Tuning a two-helix binder against a sulfotransferase domain

The target is a sulfotransferase domain-containing protein from Alphaproteobacteria, and the binder is a small protein built around two helices. Sulfotransferases move a sulfate group from a donor molecule onto an acceptor.

Target sequence: MAKANLAKRIWRRTTNSIRLASVAARSDAVLVSYPKSGRTWFRFILSTYFARAFGLGLDVDLHSMFTVLPNFDMDPVRGFPAFAFGQFRPKLPLVPVSHLGHQRRLFLNRPVIFMVRDPRDLIVSAYFHATRQKHRFQGDIGQFISDRDHGLPSLVRYLNGWSAGVAARRAHVLSYENLSSNTEHETAKVLSFLGCEINLPELARAVEASRFSSMQEQERSMGLPAHDYDRSDSESLRMRRGQVGGFADYLDVKQIAMIEGTCARELTLAAKKLLASTGLPLAAC

Starting binder: SEKEKWAKQRETLTFLRDVYIAIIKAAEESDDEGRDEVKAGAEFRRDYFERKLAELDAKEAAA

Predicted structure:
Amino acid sequence: MAKANLAKRIWRRTTNSIRLASVAARSDAVLVSYPKSGRTWFRFILSTYFARAFGLGLDVDLHSMFTVLPNFDMDPVRGFPAFAFGQFRPKLPLVPVSHLGHQRRLFLNRPVIFMVRDPRDLIVSAYFHATRQKHRFQGDIGQFISDRDHGLPSLVRYLNGWSAGVAARRAHVLSYENLSSNTEHETAKVLSFLGCEINLPELARAVEASRFSSMQEQERSMGLPAHDYDRSDSESLRMRRGQVGGFADYLDVKQIAMIEGTCARELTLAAKKLLASTGLPLAAC
Amino acid sequence: SEKEKWAKQRETLTFLRDVYIAIIKAAEESDDEGRDEVKAGAEFRRDYFERKLAELDAKEAAA
């Protein structure tokens, strides 16, 4: 009797804006980023910390982290229905994770943790993602940079749209570069933003468990949910290299200049501020 | 203690597995479009948590 009603709710896969607005209204913040900005790494850090600090009884890994920080959608496997720890609320923060562009009707006025990465590194990572993991793009990296739907124009629109959204609400901006250089400190800022009392020993343990090499090894052994790709090819991994500044191995001088120049000309002032700690030189225009 | 930690882990993993078992059964009883995709995703998660329970059993047996 109750199983059929629960099943119908779970079965309702929808981009219904009312349902997503309801999820936003129940959330303490939404973690938002353009794809390949380091979201998986930071999601793993936070979910591991929450599991430890709140005694959830889960050793978080790449397949179970969605039960702690779900996607901001209604997918039963990885979306909001996968959030398993409502009984620990409200002390346990609810922080869904999204790649959606800014839409006030979906995100309401909820606080946002906005994660950014140097566009030069991001574009390289997105290229390998699009060609080797999703198989959505054919062509070389030069063609990818100019691609309206997958390349730099898409990133620019995303950052410009979200810069207005960030300005209109309580928000915390986190760069991949700062997270890489000072992981525990940058994570602690996010926990303070969420209003958490910080368990420093468990934070240190979560950061150690989430080191890039440990997560890359986990990916090689078990893969990522719902992906089919060559896990033995290091260029095909989702945790490919994790470097800051690795773009120089893949982009020539003209391509770098094009990315920098386009960002300087086409990003709004507010969007440029989002990238302040990434190392992208924006004075070049 | 280790025993208390393992007991909590078993409780959580069992709960998670059972949630996906219920989702599988609901998908089998549904005529909704997309039910096969939901079923397949839930089966993956059920199997995943069953493997985690088996790993926990191995740890307990080795202790």

Every structure and every effect on binding described here is a structure model's reasoned guess; nothing has been measured.

The modelled site on the target is mostly loop. One stretch runs from G55 to S64 and includes L56, L58, the acidic D61 and H63. Another carries P76 and V77, and nearby lie A84, F85 and the helical residues T67, A82 and F88. Farther along, the target's W11 also meets the starting binder. Helix 1 of the binder brings T12 to the target's L56, G57 and F85, and L16 to T67. Helix 2 brings F44 and R45 to the target's H63, Y48 to D61, H63 and S64, F49 to S64, and K52 to D61, where opposite charges form a salt bridge. Each mutant below is compared with the current lead, which at first is the starting binder.

The first mutant carries two changes, D32E in the loop between the helices and E37K in helix 2. With D32E and E37K in place, the binder is predicted to outbind the current lead, and it becomes the new one. Before the changes, the binder's D32 rests against the target's W11, while E37 has no steady contact. Afterwards neither E32 nor K37 holds a steady contact, though the binder's F15 now meets the target's A84. These contacts do not explain the gain, and because the changes come together, neither can claim it.

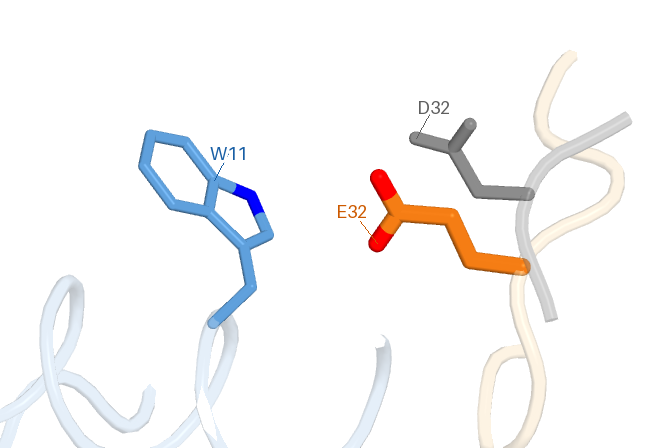
Close-up of D32E with the target's W11, showing the old side chain in gray, the new one in orange and the target in blue. In every panel, a dashed line is a polar contact in that particular model; the description keeps to bonds found in a majority of the models.

The next mutant is A42D, in helix 2. Following A42D, the target is predicted to be bound far worse than by the current lead, which stays in place. The binder's A42 is a small side chain that only grazes the target's V77. With aspartate there, the model finds no placement it trusts, so there are no new contacts to read. A plausible reason is that a negative charge is a poor neighbor for an apolar valine.

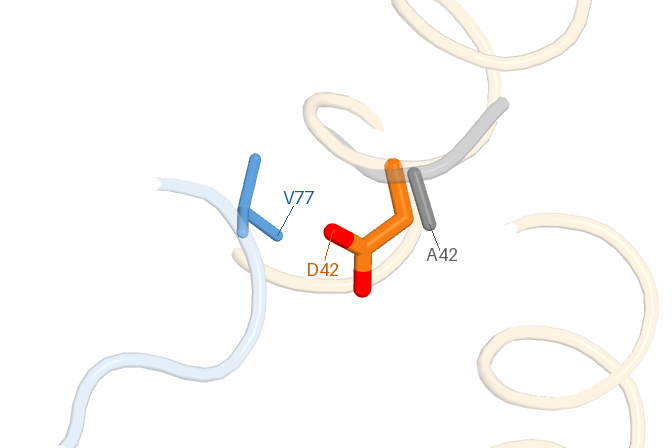
Close-up of A42D near the target's V77, with the mutant laid onto the earlier design's pose.

At position 12 in helix 1, the change is T12F. Checked in silico, T12F looks like a large binder downgrade, and the current lead is kept. The binder's T12 uses its side chain to hydrogen-bond to the backbone of the target's L56, and it also touches G57 and F85. Phenylalanine gives up that hydrogen bond and leans on the target's L58 and F83 instead. The binder's E11 and F15 gain contact with the target's F88, but I23 loses P76 and F49 loses S64. The likely cost is replacing a small polar side chain with a bulky one that cannot hydrogen-bond.

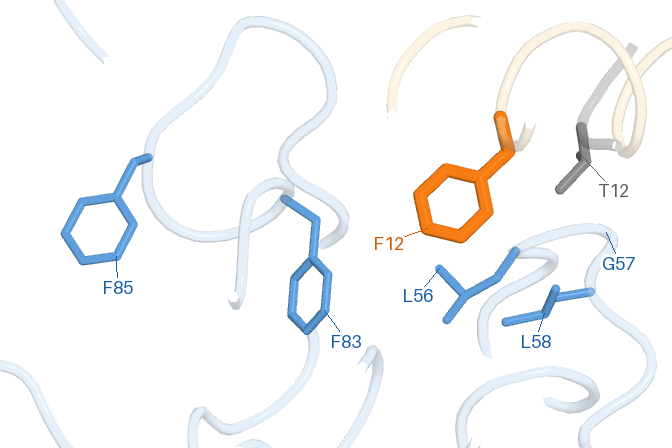
Close-up of T12F with the target's L56, G57, L58, F83 and F85.

Another mutant pairs K8L with Y20W, both in helix 1. With K8L and Y20W in place, the binder is predicted to underperform the current lead, which remains the base for further changes. The binder's K8 lies loosely along the target's G55, L56, G57 and F88; leucine keeps a contact with G57. Y20 hydrogen-bonds through its side chain to the backbone of the target's V77 and packs against that residue, whereas W20 moves to I10. The whole pose shifts, and the binder's T12, I23 and V38 lose contacts with the target's F85 and P76. The loss of tyrosine's hydrogen bond may contribute, but the pair does not show which change does the harm.

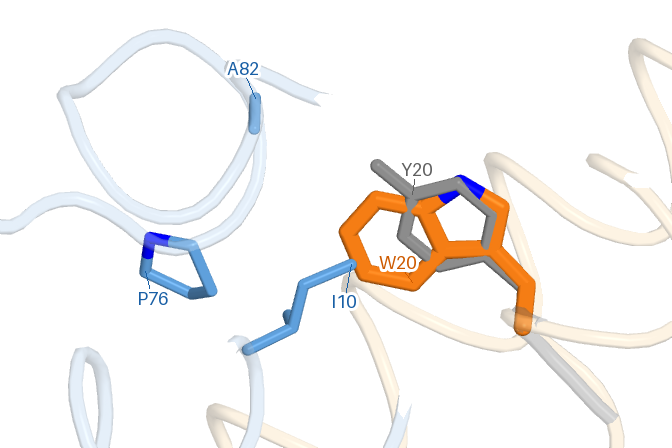
Close-up of Y20W with the target's I10, P76 and A82, with the old binder laid onto the new pose.

V19S is a single change in helix 1. Following V19S, the target is predicted to be bound better than by the current lead, so this mutant takes over that role. The binder's V19 has no steady contact with the target. The serine, smaller and more polar, rests against the target's F80, while the binder's Y48 loses its packing on D61. The new contact may help, but one small side chain touching a phenylalanine is only a partial explanation.

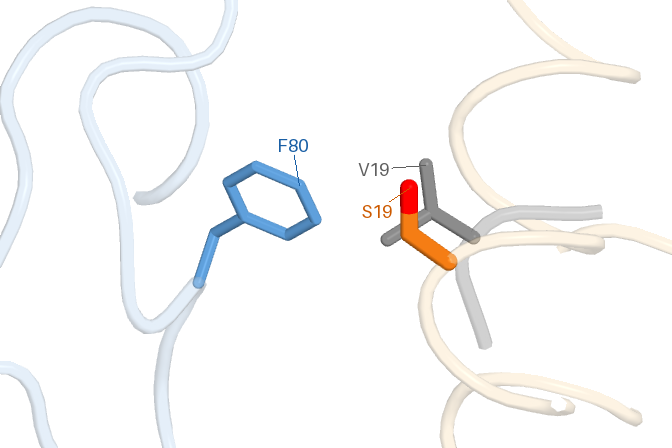
Close-up of V19S with the target's F80.

The next mutant returns to position 20 with Y20D. Checked in silico, Y20D looks like a large binder downgrade, and the current lead is unchanged. In that lead, the binder's Y20 hydrogen-bonds through its side chain to the backbone of the target's G79 and packs on F80. Aspartate finds no steady partner. The pose moves, and the binder's F15 trades A84 for Q87, L16 trades T67 for F85, and Q9 leaves G57, while F44 picks up V77. Aspartate is shorter and charged and has no aromatic ring, so it probably cannot do tyrosine's job here.

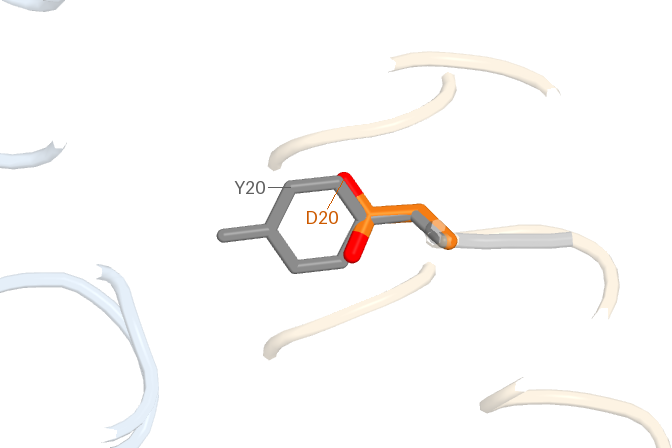
Close-up of Y20D, with the old binder laid onto the new pose and no target residue near enough to be drawn.

In helix 2, the change is R45M. With R45M in place, the binder is predicted to outbind the current lead, and it is carried forward. The binder's R45 hydrogen-bonds through its side chain to the backbone of the target's H63 and R78. Methionine gives those bonds up and makes only light contact with H63 and V77, while the binder's Y48 regains its packing on D61. On contacts alone this looks like a loss. One possible reason for the gain is that it removes a positive charge close to the target's own positively charged R78.

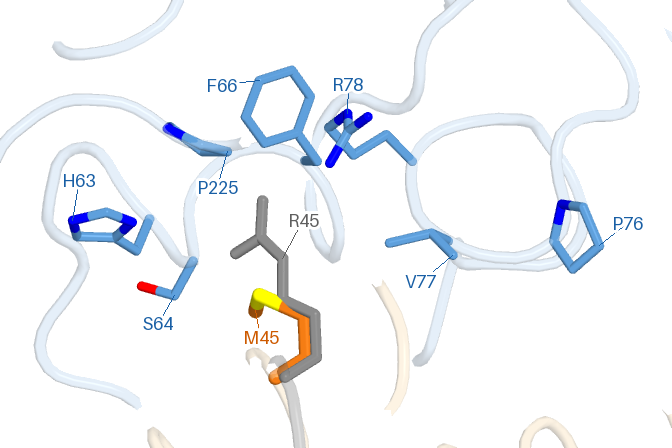
Close-up of R45M with the target's H63, S64, F66, P76, V77, R78 and P225.

F15W changes one aromatic side chain for a larger one in helix 1. Following F15W, the target is predicted to be bound about as well as by the current lead, which is kept. Both the binder's F15 and its replacement W15 pack on the target's A84, and M45 also reaches F66. The similar result fits the shared contact: a small alanine may gain little from a larger ring.

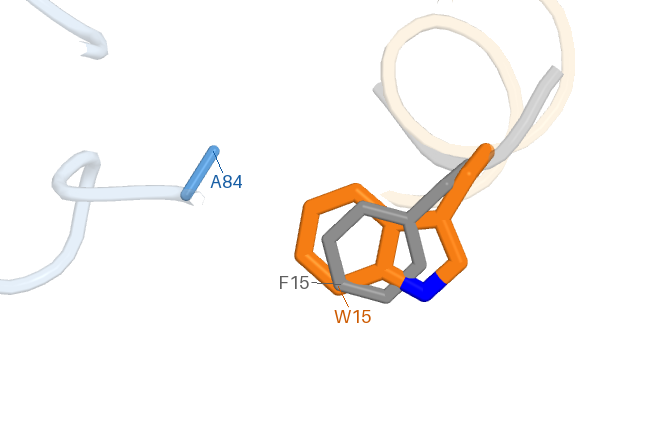
Close-up of F15W with the target's A84.

Two changes in helix 2 come next, A42V and K52E. Checked in silico, A42V with K52E looks like a large binder downgrade, and the current lead stands. The binder's A42 only brushes the target's V77, while K52 forms a salt bridge with D61. With both changes made, the model offers no reliable placement. K52E sets a negative charge where a positive one faced the target's negative D61, so repulsion is a reasonable suspect. Still, A42V is present too, and its share cannot be separated.

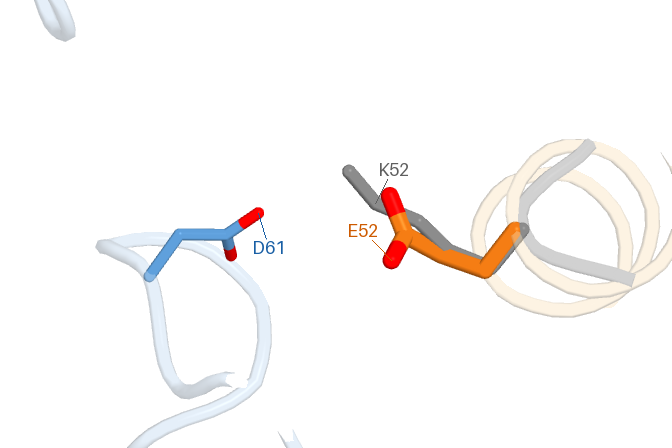
Close-up of K52E near the target's D61, with the mutant laid onto the earlier design's pose.

Position 15 is tried again, this time with F15L. With F15L in place, the binder is predicted to match the current lead, which is retained. The binder's F15 packs on the target's A84, and the smaller, non-aromatic leucine touches it only lightly. Since tryptophan and leucine both come out level with phenylalanine, this contact probably asks for little in the way of size or aromaticity.

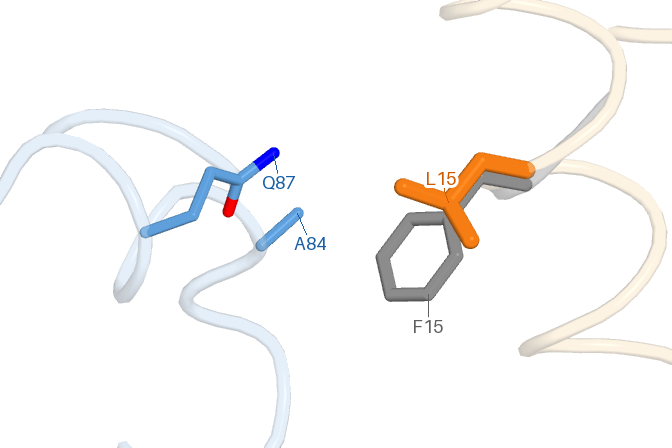
Close-up of F15L with the target's A84 and Q87.

F44T is a change in helix 2. Following F44T, the target is predicted to be bound about as well as by the current lead, and that lead stays. The binder's F44 packs on the target's H63, while the shorter, more polar threonine has no steady contact. Losing the contact at so little predicted cost suggests that it contributes little.

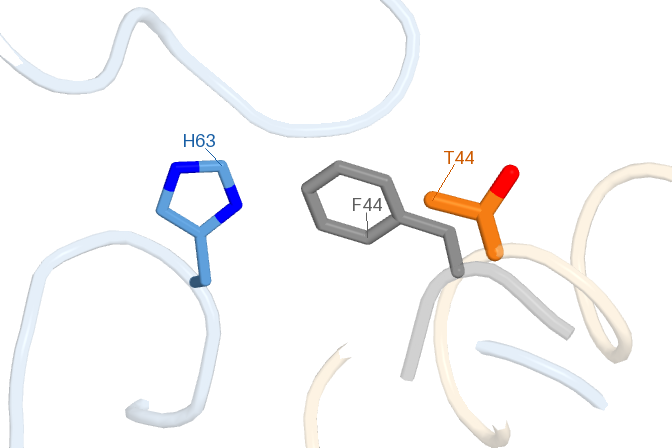
Close-up of F44T with the target's H63.

Farther along helix 2, the change is Y48T. Checked in silico, Y48T looks like a wash, and the current lead is not replaced. The binder's Y48 hydrogen-bonds to the target's D61 and packs on D61, H63 and S64. Threonine keeps only a faint touch on D61, while the binder's M45 moves onto H63. That new contact may make up for part of what the tyrosine gave.

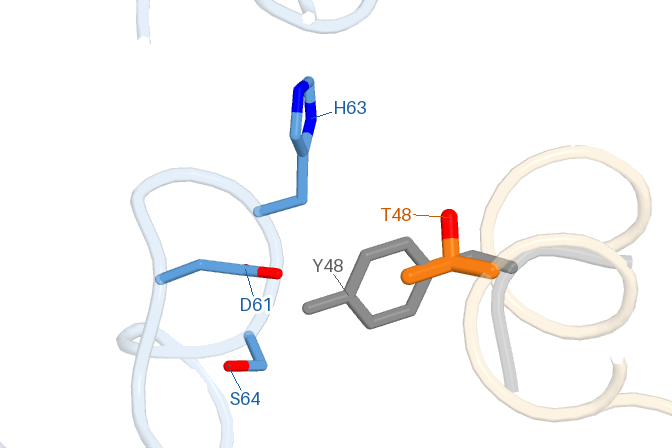
Close-up of Y48T with the target's D61, H63 and S64.

The next mutant joins T12L in helix 1 with Y48F in helix 2. With T12L and Y48F in place, the binder is predicted to underperform the current lead by a wide margin, so the lead holds. Leucine drops the side-chain hydrogen bond to the backbone of the target's L56 and packs on L56, F85 and F88. F48 has no hydroxyl to bond with D61 and keeps only S64. The pose shifts: the binder's S19 and I23 meet F80 and M45 meets F66, but L16 loses T67, F49 loses S64, and the salt bridge between K52 and D61 is gone. Two hydrogen bonds disappear together, and the pair cannot show which loss matters more.

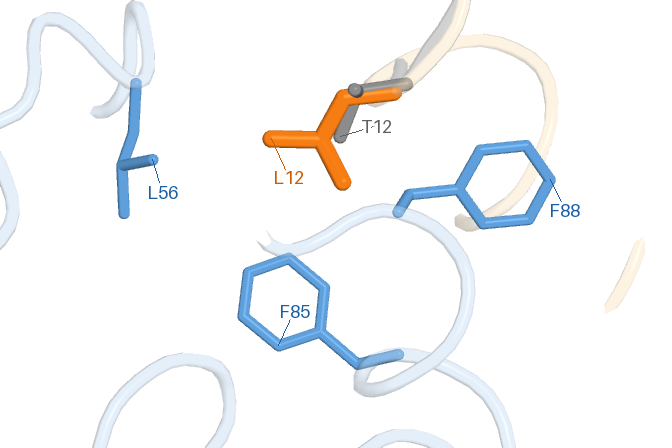
Close-up of T12L with the target's L56, F85 and F88, with the old binder laid onto the new pose.

T12M tests position 12 by itself once more. Following T12M, the target is predicted to be bound worse than by the current lead, which is kept. Methionine packs on the target's L56, G57, F85 and F88, and the binder's E11, F15 and L16 gain contacts with F88 or F85. In exchange, T12's hydrogen bond to the backbone of L56 is lost, as is F49's contact with S64. The added apolar contact apparently does not repay the lost hydrogen bond, a reading that also suits the phenylalanine and leucine mutants.

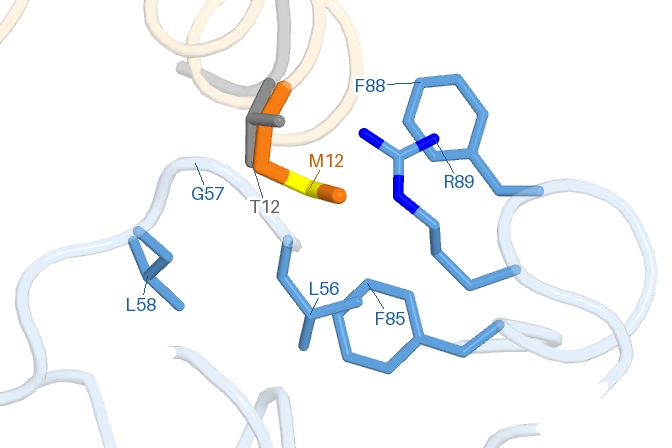
Close-up of T12M with the target's L56, G57, L58, F85, F88 and R89.

Position 44 is also revisited, with F44M. Checked in silico, F44M looks like a wash, and the current lead remains. The binder's F44 packs on the target's H63; methionine leaves it and lightly touches A226. As with threonine, the contact with H63 seems dispensable.

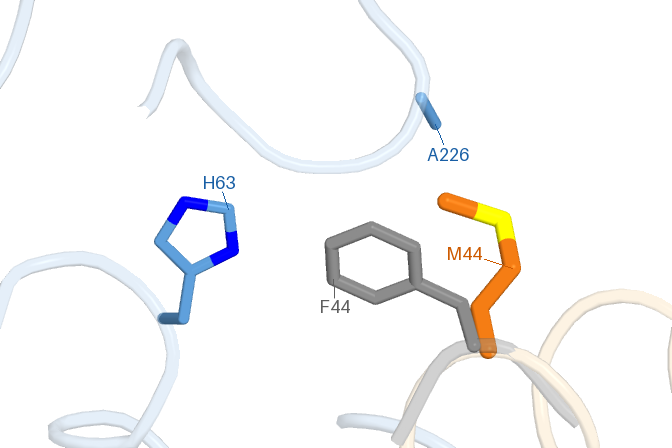
Close-up of F44M with the target's H63 and A226.

L16S replaces an apolar side chain in helix 1 with a small polar one. With L16S in place, the binder is predicted to underperform the current lead by a wide margin, and the change is not carried forward. The binder's L16 packs on the target's L58 and T67, and serine reaches neither. The pose shifts: I23 meets F80, Y48 hydrogen-bonds to S64, and F49 swaps S64 for T67. Serine is probably too short and too polar to replace leucine's apolar contact.

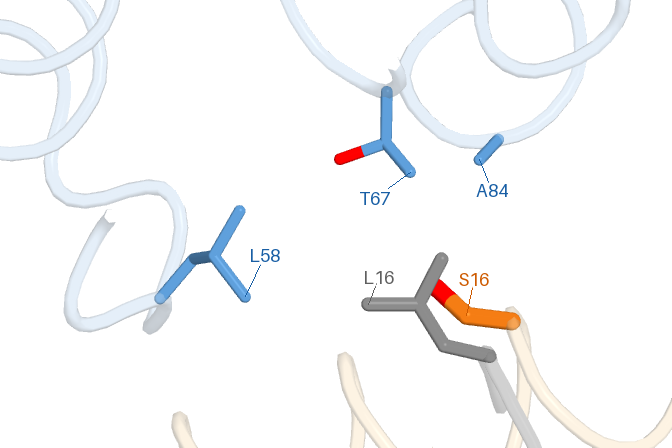
Close-up of L16S with the target's L58, T67 and A84.

The overall best is therefore the mutant that took the lead with R45M. It carries D32E, E37K, V19S and R45M, and it is predicted to bind far better than the starting binder.

Final binder: SEKEKWAKQRETLTFLRDSYIAIIKAAEESDEEGRDKVKAGAEFMRDYFERKLAELDAKEAAA

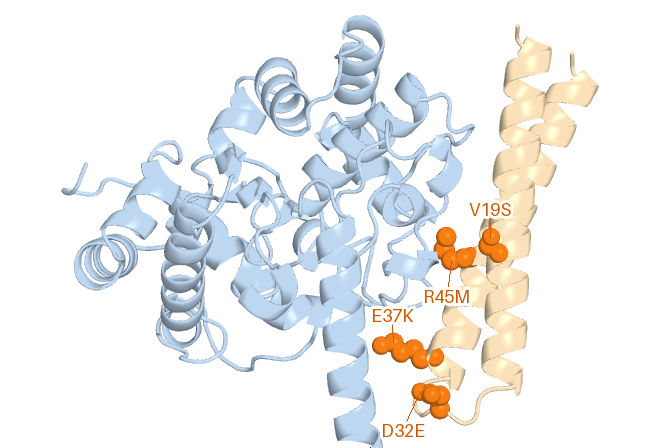
The whole final complex, with the target in pale blue, the binder in pale orange and the side chains that differ from the start as orange spheres.

What does this target want from a binder? The predictions favor a helix 1 that keeps a small side chain able to hydrogen-bond at position 12, where T12 meets the backbone of the target's L56; the larger apolar replacements all fare worse, although leucine was tried only alongside Y48F. They favor an apolar side chain of leucine's size at position 16, against the target's L58 and T67. At position 20 they favor tyrosine, which pairs an aromatic ring with a hydrogen bond to the target's backbone near V77 and G79. Aspartate is clearly disfavored there, while the evidence against tryptophan is weaker because it came with K8L. Serine is preferred to valine at position 19.

On helix 2, the predictions favor methionine over arginine at position 45, near the target's R78. They speak against aspartate at position 42, beside V77. A positive charge at position 52 makes sense opposite the target's D61, and reversing it looks risky, though that test also included A42V. Positions 15 and 44 accept quite different side chains with little predicted change, and position 48 accepts threonine, so these are places where a contact in the model need not mean a large contribution. The gain from D32E and E37K belongs to the pair, and its cause remains open. The broader lesson is that adding apolar bulk is no substitute for a well-placed hydrogen bond, and that a new charge should be checked against the target residues around it.